Student: The target is the divalent-cation tolerance protein CutA from Magnetococcales.

Target sequence: MAMILIWSTLPKEEMALQLGQQLVEEQLVACAHLLPAGRSVYRWQGALQQEVEWTLLLKTRESLYSQVERRLRELHPYEVPEIMATAVVQVWQGYLDWVQASAPEQSMENA

Starting minibinder: MSYEEKKELAKELVYEAFEDLKRNEKQMRRRGLTARTAKTYLMWWLLIAGIKPDDEKGEKIFEEAYDEFAELLYEHFGLSEEDDEEANQ

Co-folded model of the target and the binder:
Amino acid sequence: MAMILIWSTLPKEEMALQLGQQLVEEQLVACAHLLPAGRSVYRWQGALQQEVEWTLLLKTRESLYSQVERRLRELHPYEVPEIMATAVVQVWQGYLDWVQASAPEQSMENA
Amino acid sequence: MSYEEKKELAKELVYEAFEDLKRNEKQMRRRGLTARTAKTYLMWWLLIAGIKPDDEKGEKIFEEAYDEFAELLYEHFGLSEEDDEEANQ
Repeated sequence: MAMILIWSTLPKEEMALQLGQQLVEEQLVACAHLLPAGRSVYRWQGALQQEVEWTLLLKTRESLYSQVERRLRELHPYEVPEIMATAVVQVWQGYLDWVQASAPEQSMENA
Repeated sequence: MSYEEKKELAKELVYEAFEDLKRNEKQMRRRGLTARTAKTYLMWWLLIAGIKPDDEKGEKIFEEAYDEFAELLYEHFGLSEEDDEEANQ
């Protein structure tokens, strides 16, 4: 069973923390790690923009990606939020066991 | 916190969230500001304060907060859920 990291950015520190907490409480992710504030730079309507944002790093099993994405879209204050996953190519088995126990698979057809 | 305390706090949070949204209007509009996402913004203000829609009383607090917030959104930003639905064809 593969593990993934899911990345999202939010405009407020406490929103990011509480959104992560909600996902952990729902057992959709094993861990929500909030990184320190960063600066996002991007082009919008022909001009460079710069914003302070908080990156939320979520650790979970690959099979829960679609459910996590759906909940992020439902709970995110942006209409077009950053939501993307990266594969974990190597992980110590003990940590993987903990992740899988903390974010168990859910039966989508019988739940 | 009692139901009455939560109800009074929610009324205050509607205005605080609205003022904060006004301060961040440019940032929010760059990422898409709609009636739906503005309501999500208020939802987090309520949840962070410990107000949850987990029973009939909590659901009523959220409903009343959303209704009041919707008036502010329409008056200041011109946003409404009706316009969101038409735009999201």

Every structure and every effect on binding here comes from computation, not from measurement.

What does I48R do? Ile48, in the binder's second helix, rests against the target's Glu14, Met15 and Gln18.

Tutor: Predicted affinity holds about level, so the starting design remains the running best. Arg48 still touches Glu14 and Gln18 but leaves Met15. Elsewhere, binder Arg30 gains a hydrogen bond to target Tyr42, and binder Arg31 loses one to target Val80. Arginine's flexible hydrocarbon stem may partly stand in for isoleucine.

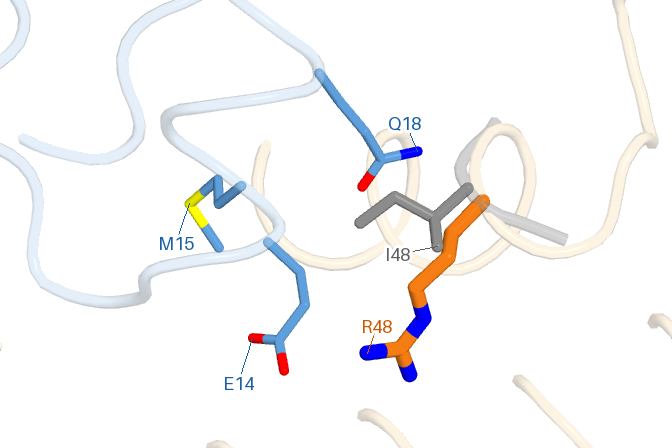
I48R beside target Glu14, Met15 and Gln18, with the old side chain gray, the new one orange and target residues blue. Each close-up shows one of several predicted models, with close polar atoms joined by dashes; the text goes by what most predictions agree on, which may be fewer bonds.

Student: And R31K, in the first helix? Arg31 forms a salt bridge with target Glu53, lies against Tyr78 and hydrogen-bonds to the backbone of Glu79 and Val80.

Tutor: The mutant is predicted to bind about equally well and is not kept. Lysine preserves everything except the side-chain hydrogen bond to Val80, which suggests that a long, positive side chain suffices without that bond.

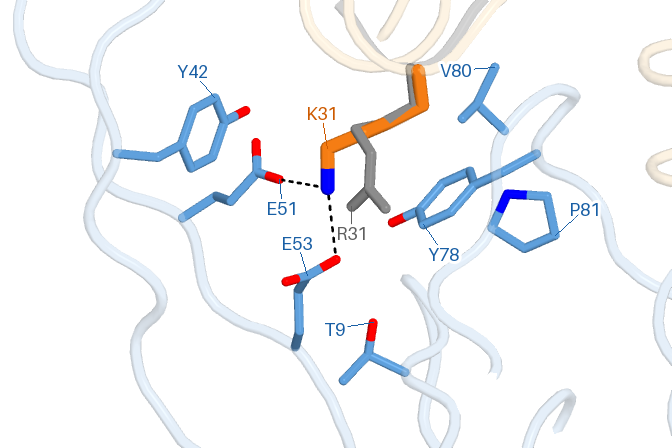
R31K with target residues including Glu53, Tyr78 and Val80.

Student: What about I48F, replacing the isoleucine that meets target Glu14, Met15 and Gln18?

Tutor: It is inferior to the running best by the score. The binder can no longer be placed reliably, so its new contacts are unknown. Perhaps a rigid ring cannot fit where isoleucine and the more pliable arginine do.

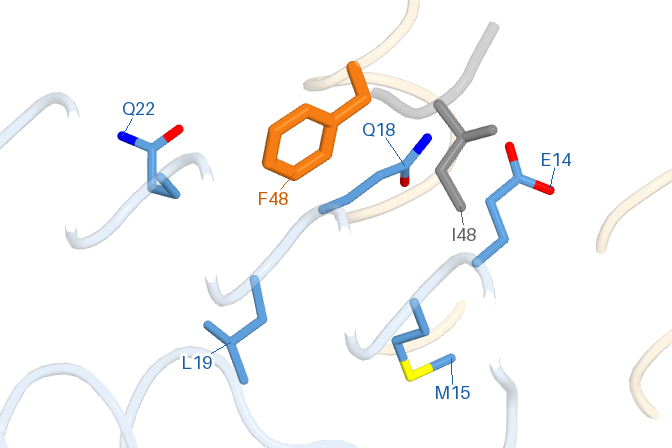
I48F near target Glu14, Met15, Gln18, Leu19 and Gln22.

Student: Gln27, in the binder's first helix, touches target Glu51 and hydrogen-bonds to Tyr78. How does Q27V fare?

Tutor: Predicted affinity hardly moves, and glutamine stays. Valine gives up the hydrogen bond but sits against both Glu51 and Tyr78, so nonpolar contact with the tyrosine may compensate.

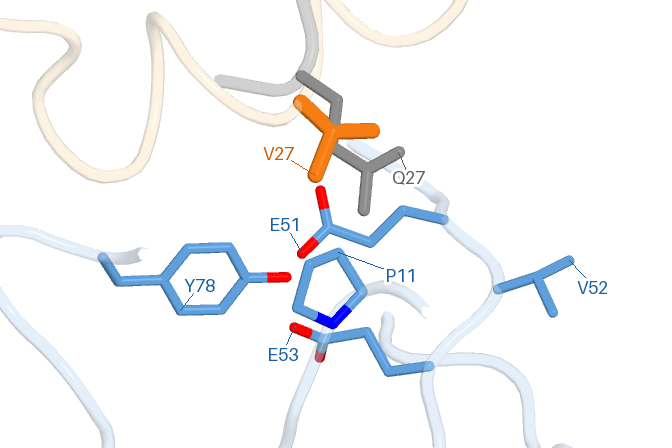
Q27V with target residues including Glu51 and Tyr78.

Student: D20K+R36I changes both helices. Binder Asp20 has a salt bridge to target Lys12, and binder Arg36 has one to target Glu79. What happens?

Tutor: This mutant is predicted to bind worse, with no trustworthy arrangement of the complex. Lys20 would bring a like charge toward Lys12, and Ile36 has no charge to offer Glu79. Either could be responsible, since the substitutions come together.

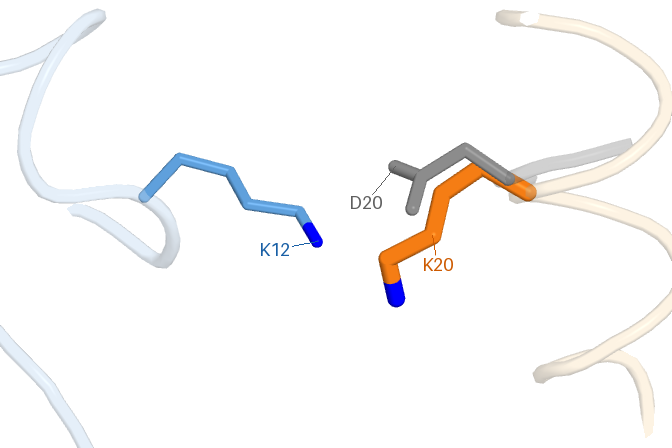
D20K near target Lys12, with the mutant laid onto the earlier design's pose.

Student: Thr37, in the binder's second helix, contacts target Pro77 and Glu79. What comes of T37Y?

Tutor: Predicted affinity falls, and the binding geometry is too uncertain to read contacts from. Tyrosine is much larger than threonine and plausibly crowds this target loop.

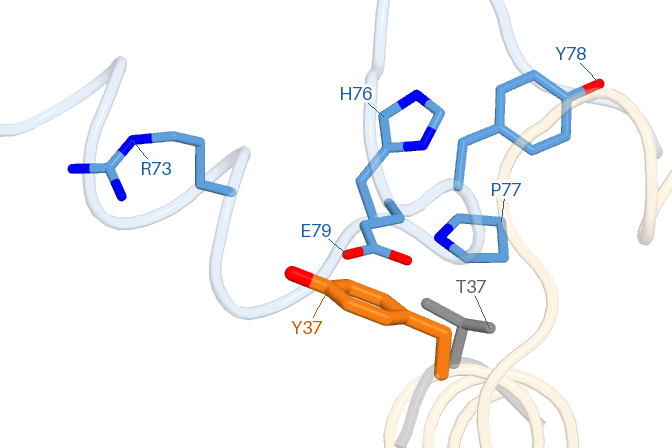
T37Y beside target Arg73, His76, Pro77, Tyr78 and Glu79.

Student: And R29G? Arg29, in the first helix, only grazes the target's Trp44.

Tutor: By the score it is on a par with the running best, which stands. Gly29 has no consistent contact with the target. Binder Arg30 picks up a hydrogen bond to target Tyr42, while binder Arg31 drops one to target Val80. The side chain at 29 probably contributes little.

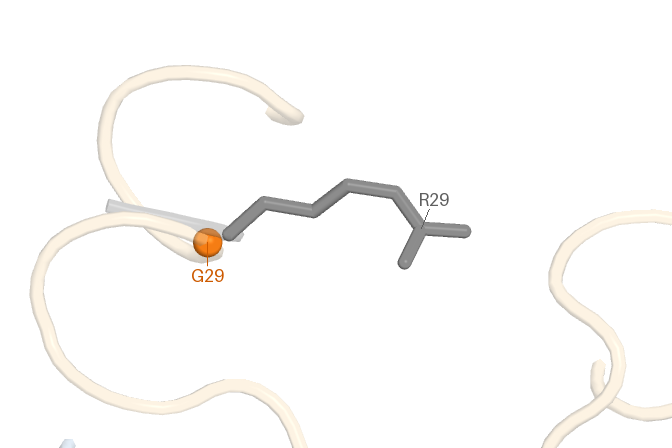
R29G, with no target residue close enough to be drawn.

Student: Thr40, in the binder's second helix, lies against target Leu75 and Pro77. What does T40I do?

Tutor: It is predicted to bind far better and becomes the running best. Ile40 keeps both contacts and adds target His76, where a helix gives way to a loop. Isoleucine branches near the backbone as threonine does, but is larger and lacks the hydroxyl, so it likely fills this mostly nonpolar spot without burying a polar group.

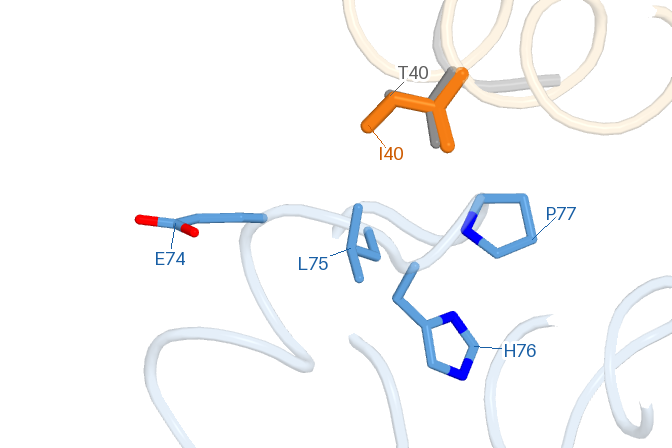
T40I with target Glu74, Leu75, His76 and Pro77.

Student: How about T37V+Y41W, in the same helix? Thr37 now touches target Pro77, Tyr78 and Glu79, while binder Tyr41 rests on target Met15.

Tutor: Predicted affinity rises, and both substitutions are carried forward. Val37 keeps the same neighbors, and Trp41 reaches target Lys12 as well as Met15. Some contacts disappear: binder Gln27 with the backbone of target Val52, binder Met28 with target Pro11, and binder Ile40 with target Pro77. Valine may suit the loop as a nonpolar residue of threonine's size, and tryptophan may cover more surface, but neither can be credited alone.

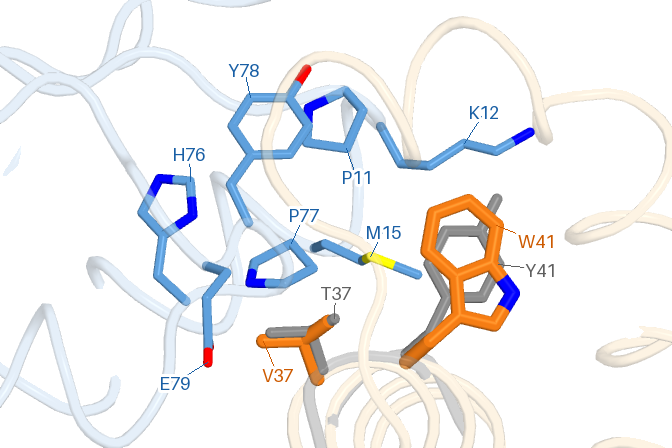
T37V+Y41W with target residues including Lys12, Met15, Pro77, Tyr78 and Glu79.

Student: In this design, first-helix Arg30 lies against target Tyr42, Trp44 and Gln49, with a hydrogen bond to Gln49 and a salt bridge to Glu51. What of R30K?

Tutor: The two designs are roughly tied by the score, so arginine remains. Lys30 reproduces all those contacts, presumably because it also has a long stem and a positive tip.

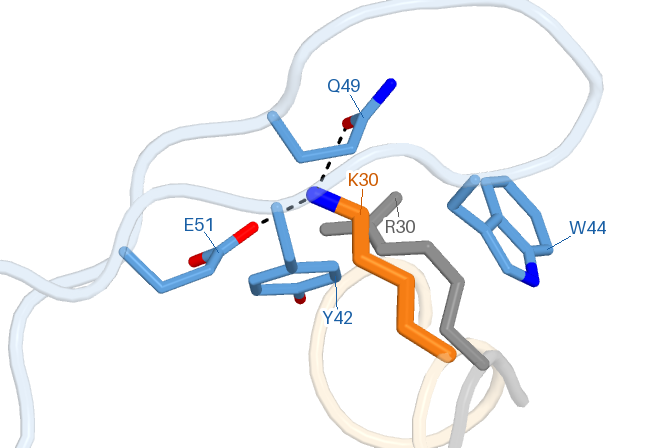
R30K among target Tyr42, Trp44, Gln49 and Glu51.

Student: Asn24, also in the binder's first helix, just brushes target Lys12. How does N24R turn out?

Tutor: The mutant is superior by the score and takes over as the running best. Arg24 hydrogen-bonds to the backbone of target Pro11 and lies along Lys12. That added reach seems to outweigh having like charges close together. Other binder residues shift too, and may contribute: Arg30 leaves target Gln49 and takes the salt bridge with target Glu53 from Arg31, which now touches target Pro81.

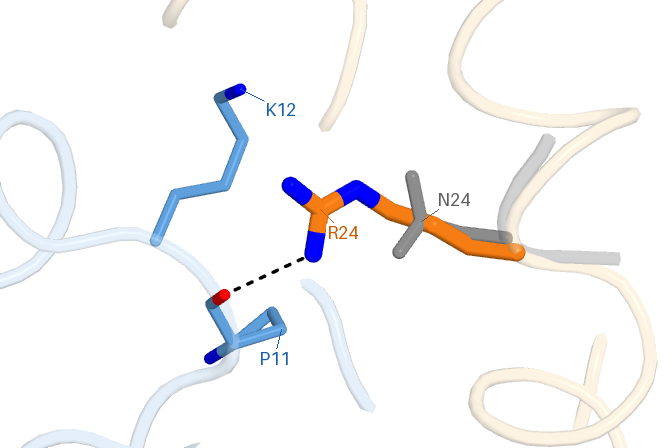
N24R beside target Pro11 and Lys12.

Student: So binder Arg31 now contacts target Tyr78 and Pro81, and bonds to the backbone of Glu79 and Val80. What does R31F do?

Tutor: It is predicted to bind worse. Phe31 retains Tyr78 and the backbone-to-backbone bonds, but loses Pro81 and the side-chain bond to Val80. Binder Arg30 also loses its hydrogen bond to target Tyr42, and binder Ile40 its contact with target His76. Since lysine is tolerated in the earlier design without that Val80 bond, the likelier cause is the ring's shape or the missing charge.

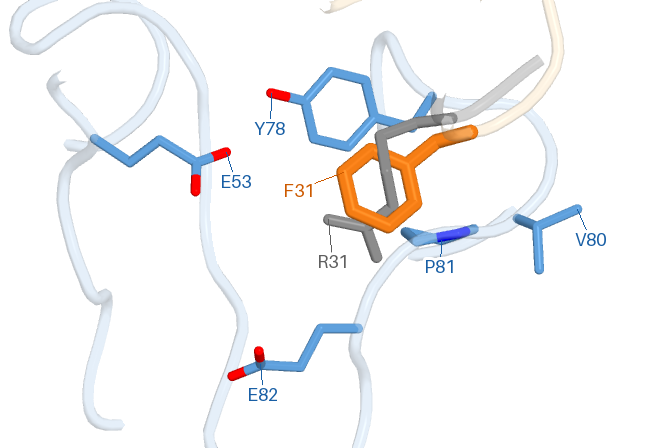
R31F with target Glu53, Tyr78, Val80, Pro81 and Glu82.

Student: R31M+G32A replaces the same arginine along with Gly32, a binder loop residue whose backbone hydrogen-bonds to that of target Glu79. What is the result?

Tutor: Predicted affinity falls steeply. Met31 keeps Tyr78 and the backbone pairing, but not Pro81 or the side-chain bond to Val80. Ala32 touches Glu79 without the hydrogen bond, and binder Met28 parts from target Pro77. Glycine can adopt backbone angles that strain alanine, so the loop may be distorted, though that cannot be separated from the loss of arginine.

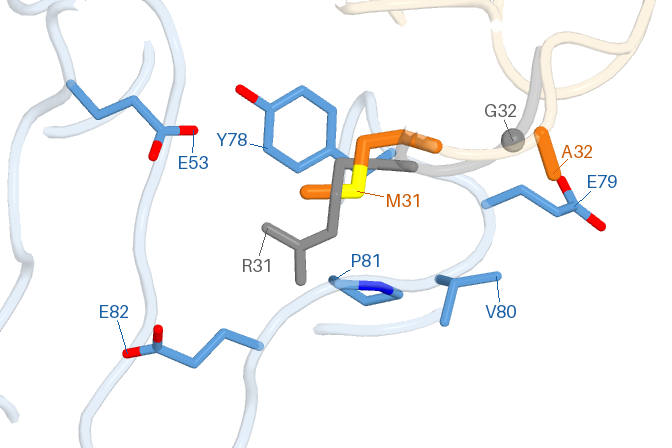
R31M+G32A with target residues including Tyr78, Glu79, Val80 and Pro81.

Student: What about Q27F? Gln27 still meets target Glu51 and hydrogen-bonds to Tyr78.

Tutor: By the score, it is inferior to the running best. Phe27 keeps only Glu51. The salt bridge with target Glu53 passes from binder Arg30 back to Arg31, which loses target Pro81. Glutamine and valine each engage Tyr78, whereas the bulky ring apparently cannot settle against it.

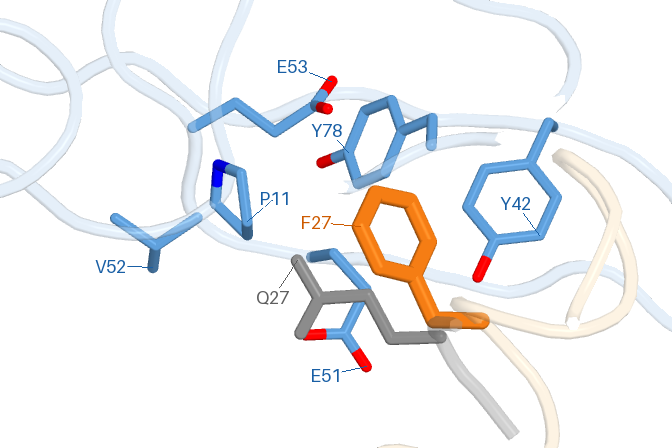
Q27F near target residues including Glu51, Glu53 and Tyr78.

Student: Binder Ile40 currently sits against target Leu75 and His76. How does I40M compare?

Tutor: That mutant is predicted to bind far worse. Met40 touches only Leu75, and binder Arg31 loses target Pro81. Both threonine and methionine miss His76, suggesting that this site rewards isoleucine's particular shape as well as its nonpolar character.

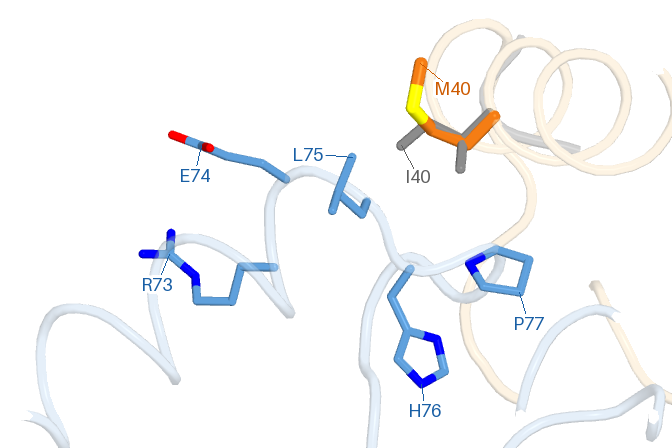
I40M with target Arg73, Glu74, Leu75, His76 and Pro77.

Student: And R30H? Arg30 now lies on target Tyr42 and Trp44, hydrogen-bonds to Tyr42 and pairs with Glu53.

Tutor: Predicted affinity is essentially unchanged, and the running best stands. His30 keeps both aromatic neighbors but neither polar interaction. Binder Arg31 resumes the salt bridge with Glu53, which may offset the loss.

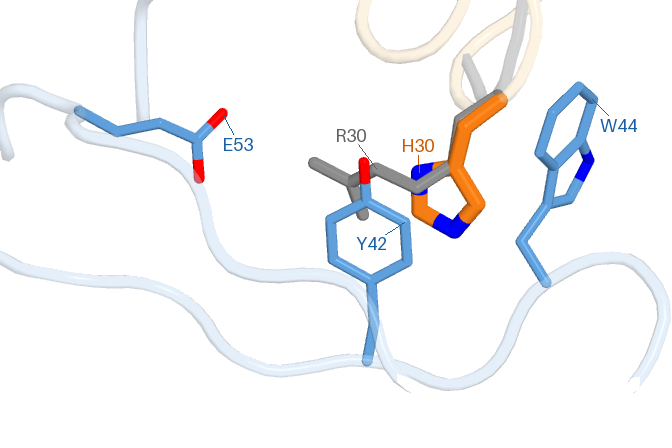
R30H beside target Tyr42, Trp44 and Glu53.

Student: Which design is best overall?

Tutor: The one carrying N24R+T37V+T40I+Y41W. It is predicted to bind far better than the start, and its interface is modelled with confidence.

Its sequence: MSYEEKKELAKELVYEAFEDLKRREKQMRRRGLTARVAKIWLMWWLLIAGIKPDDEKGEKIFEEAYDEFAELLYEHFGLSEEDDEEANQ

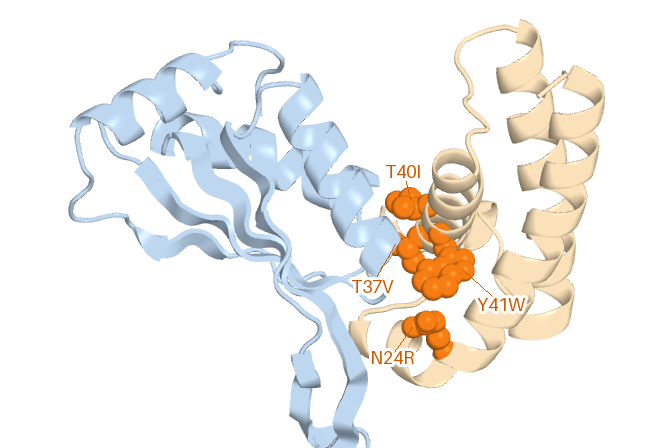
The whole final complex, with the target pale blue, the binder pale orange and side chains that differ from the start as orange spheres.

Student: What does this target want from a binder?

Tutor: The predictions favor a close fit along the target's stretch from Leu75 to Pro81. On the binder, that means isoleucine at 40, a small residue such as valine at 37, and a long, positive side chain at 31, whose backbone joins that of Gly32 in pairing with the target loop. Position 27 accepts glutamine or valine against target Tyr78.

Around target Pro11, Lys12 and Met15, they favor arginine at 24 and, in company with Val37, tryptophan at 41. The binder's own Trp44 spans target Met15, Gln18, Leu19 and Leu75, though no substitution tests it. Binder position 29 tolerates glycine, and 30 takes lysine or histidine.

They disfavor aromatic rings at binder positions 27, 31, 37 and 48, methionine at 40, and the joint change of Arg31 and Gly32 to methionine and alanine. They also weigh against removing the salt bridges of binder Asp20 and Arg36 together.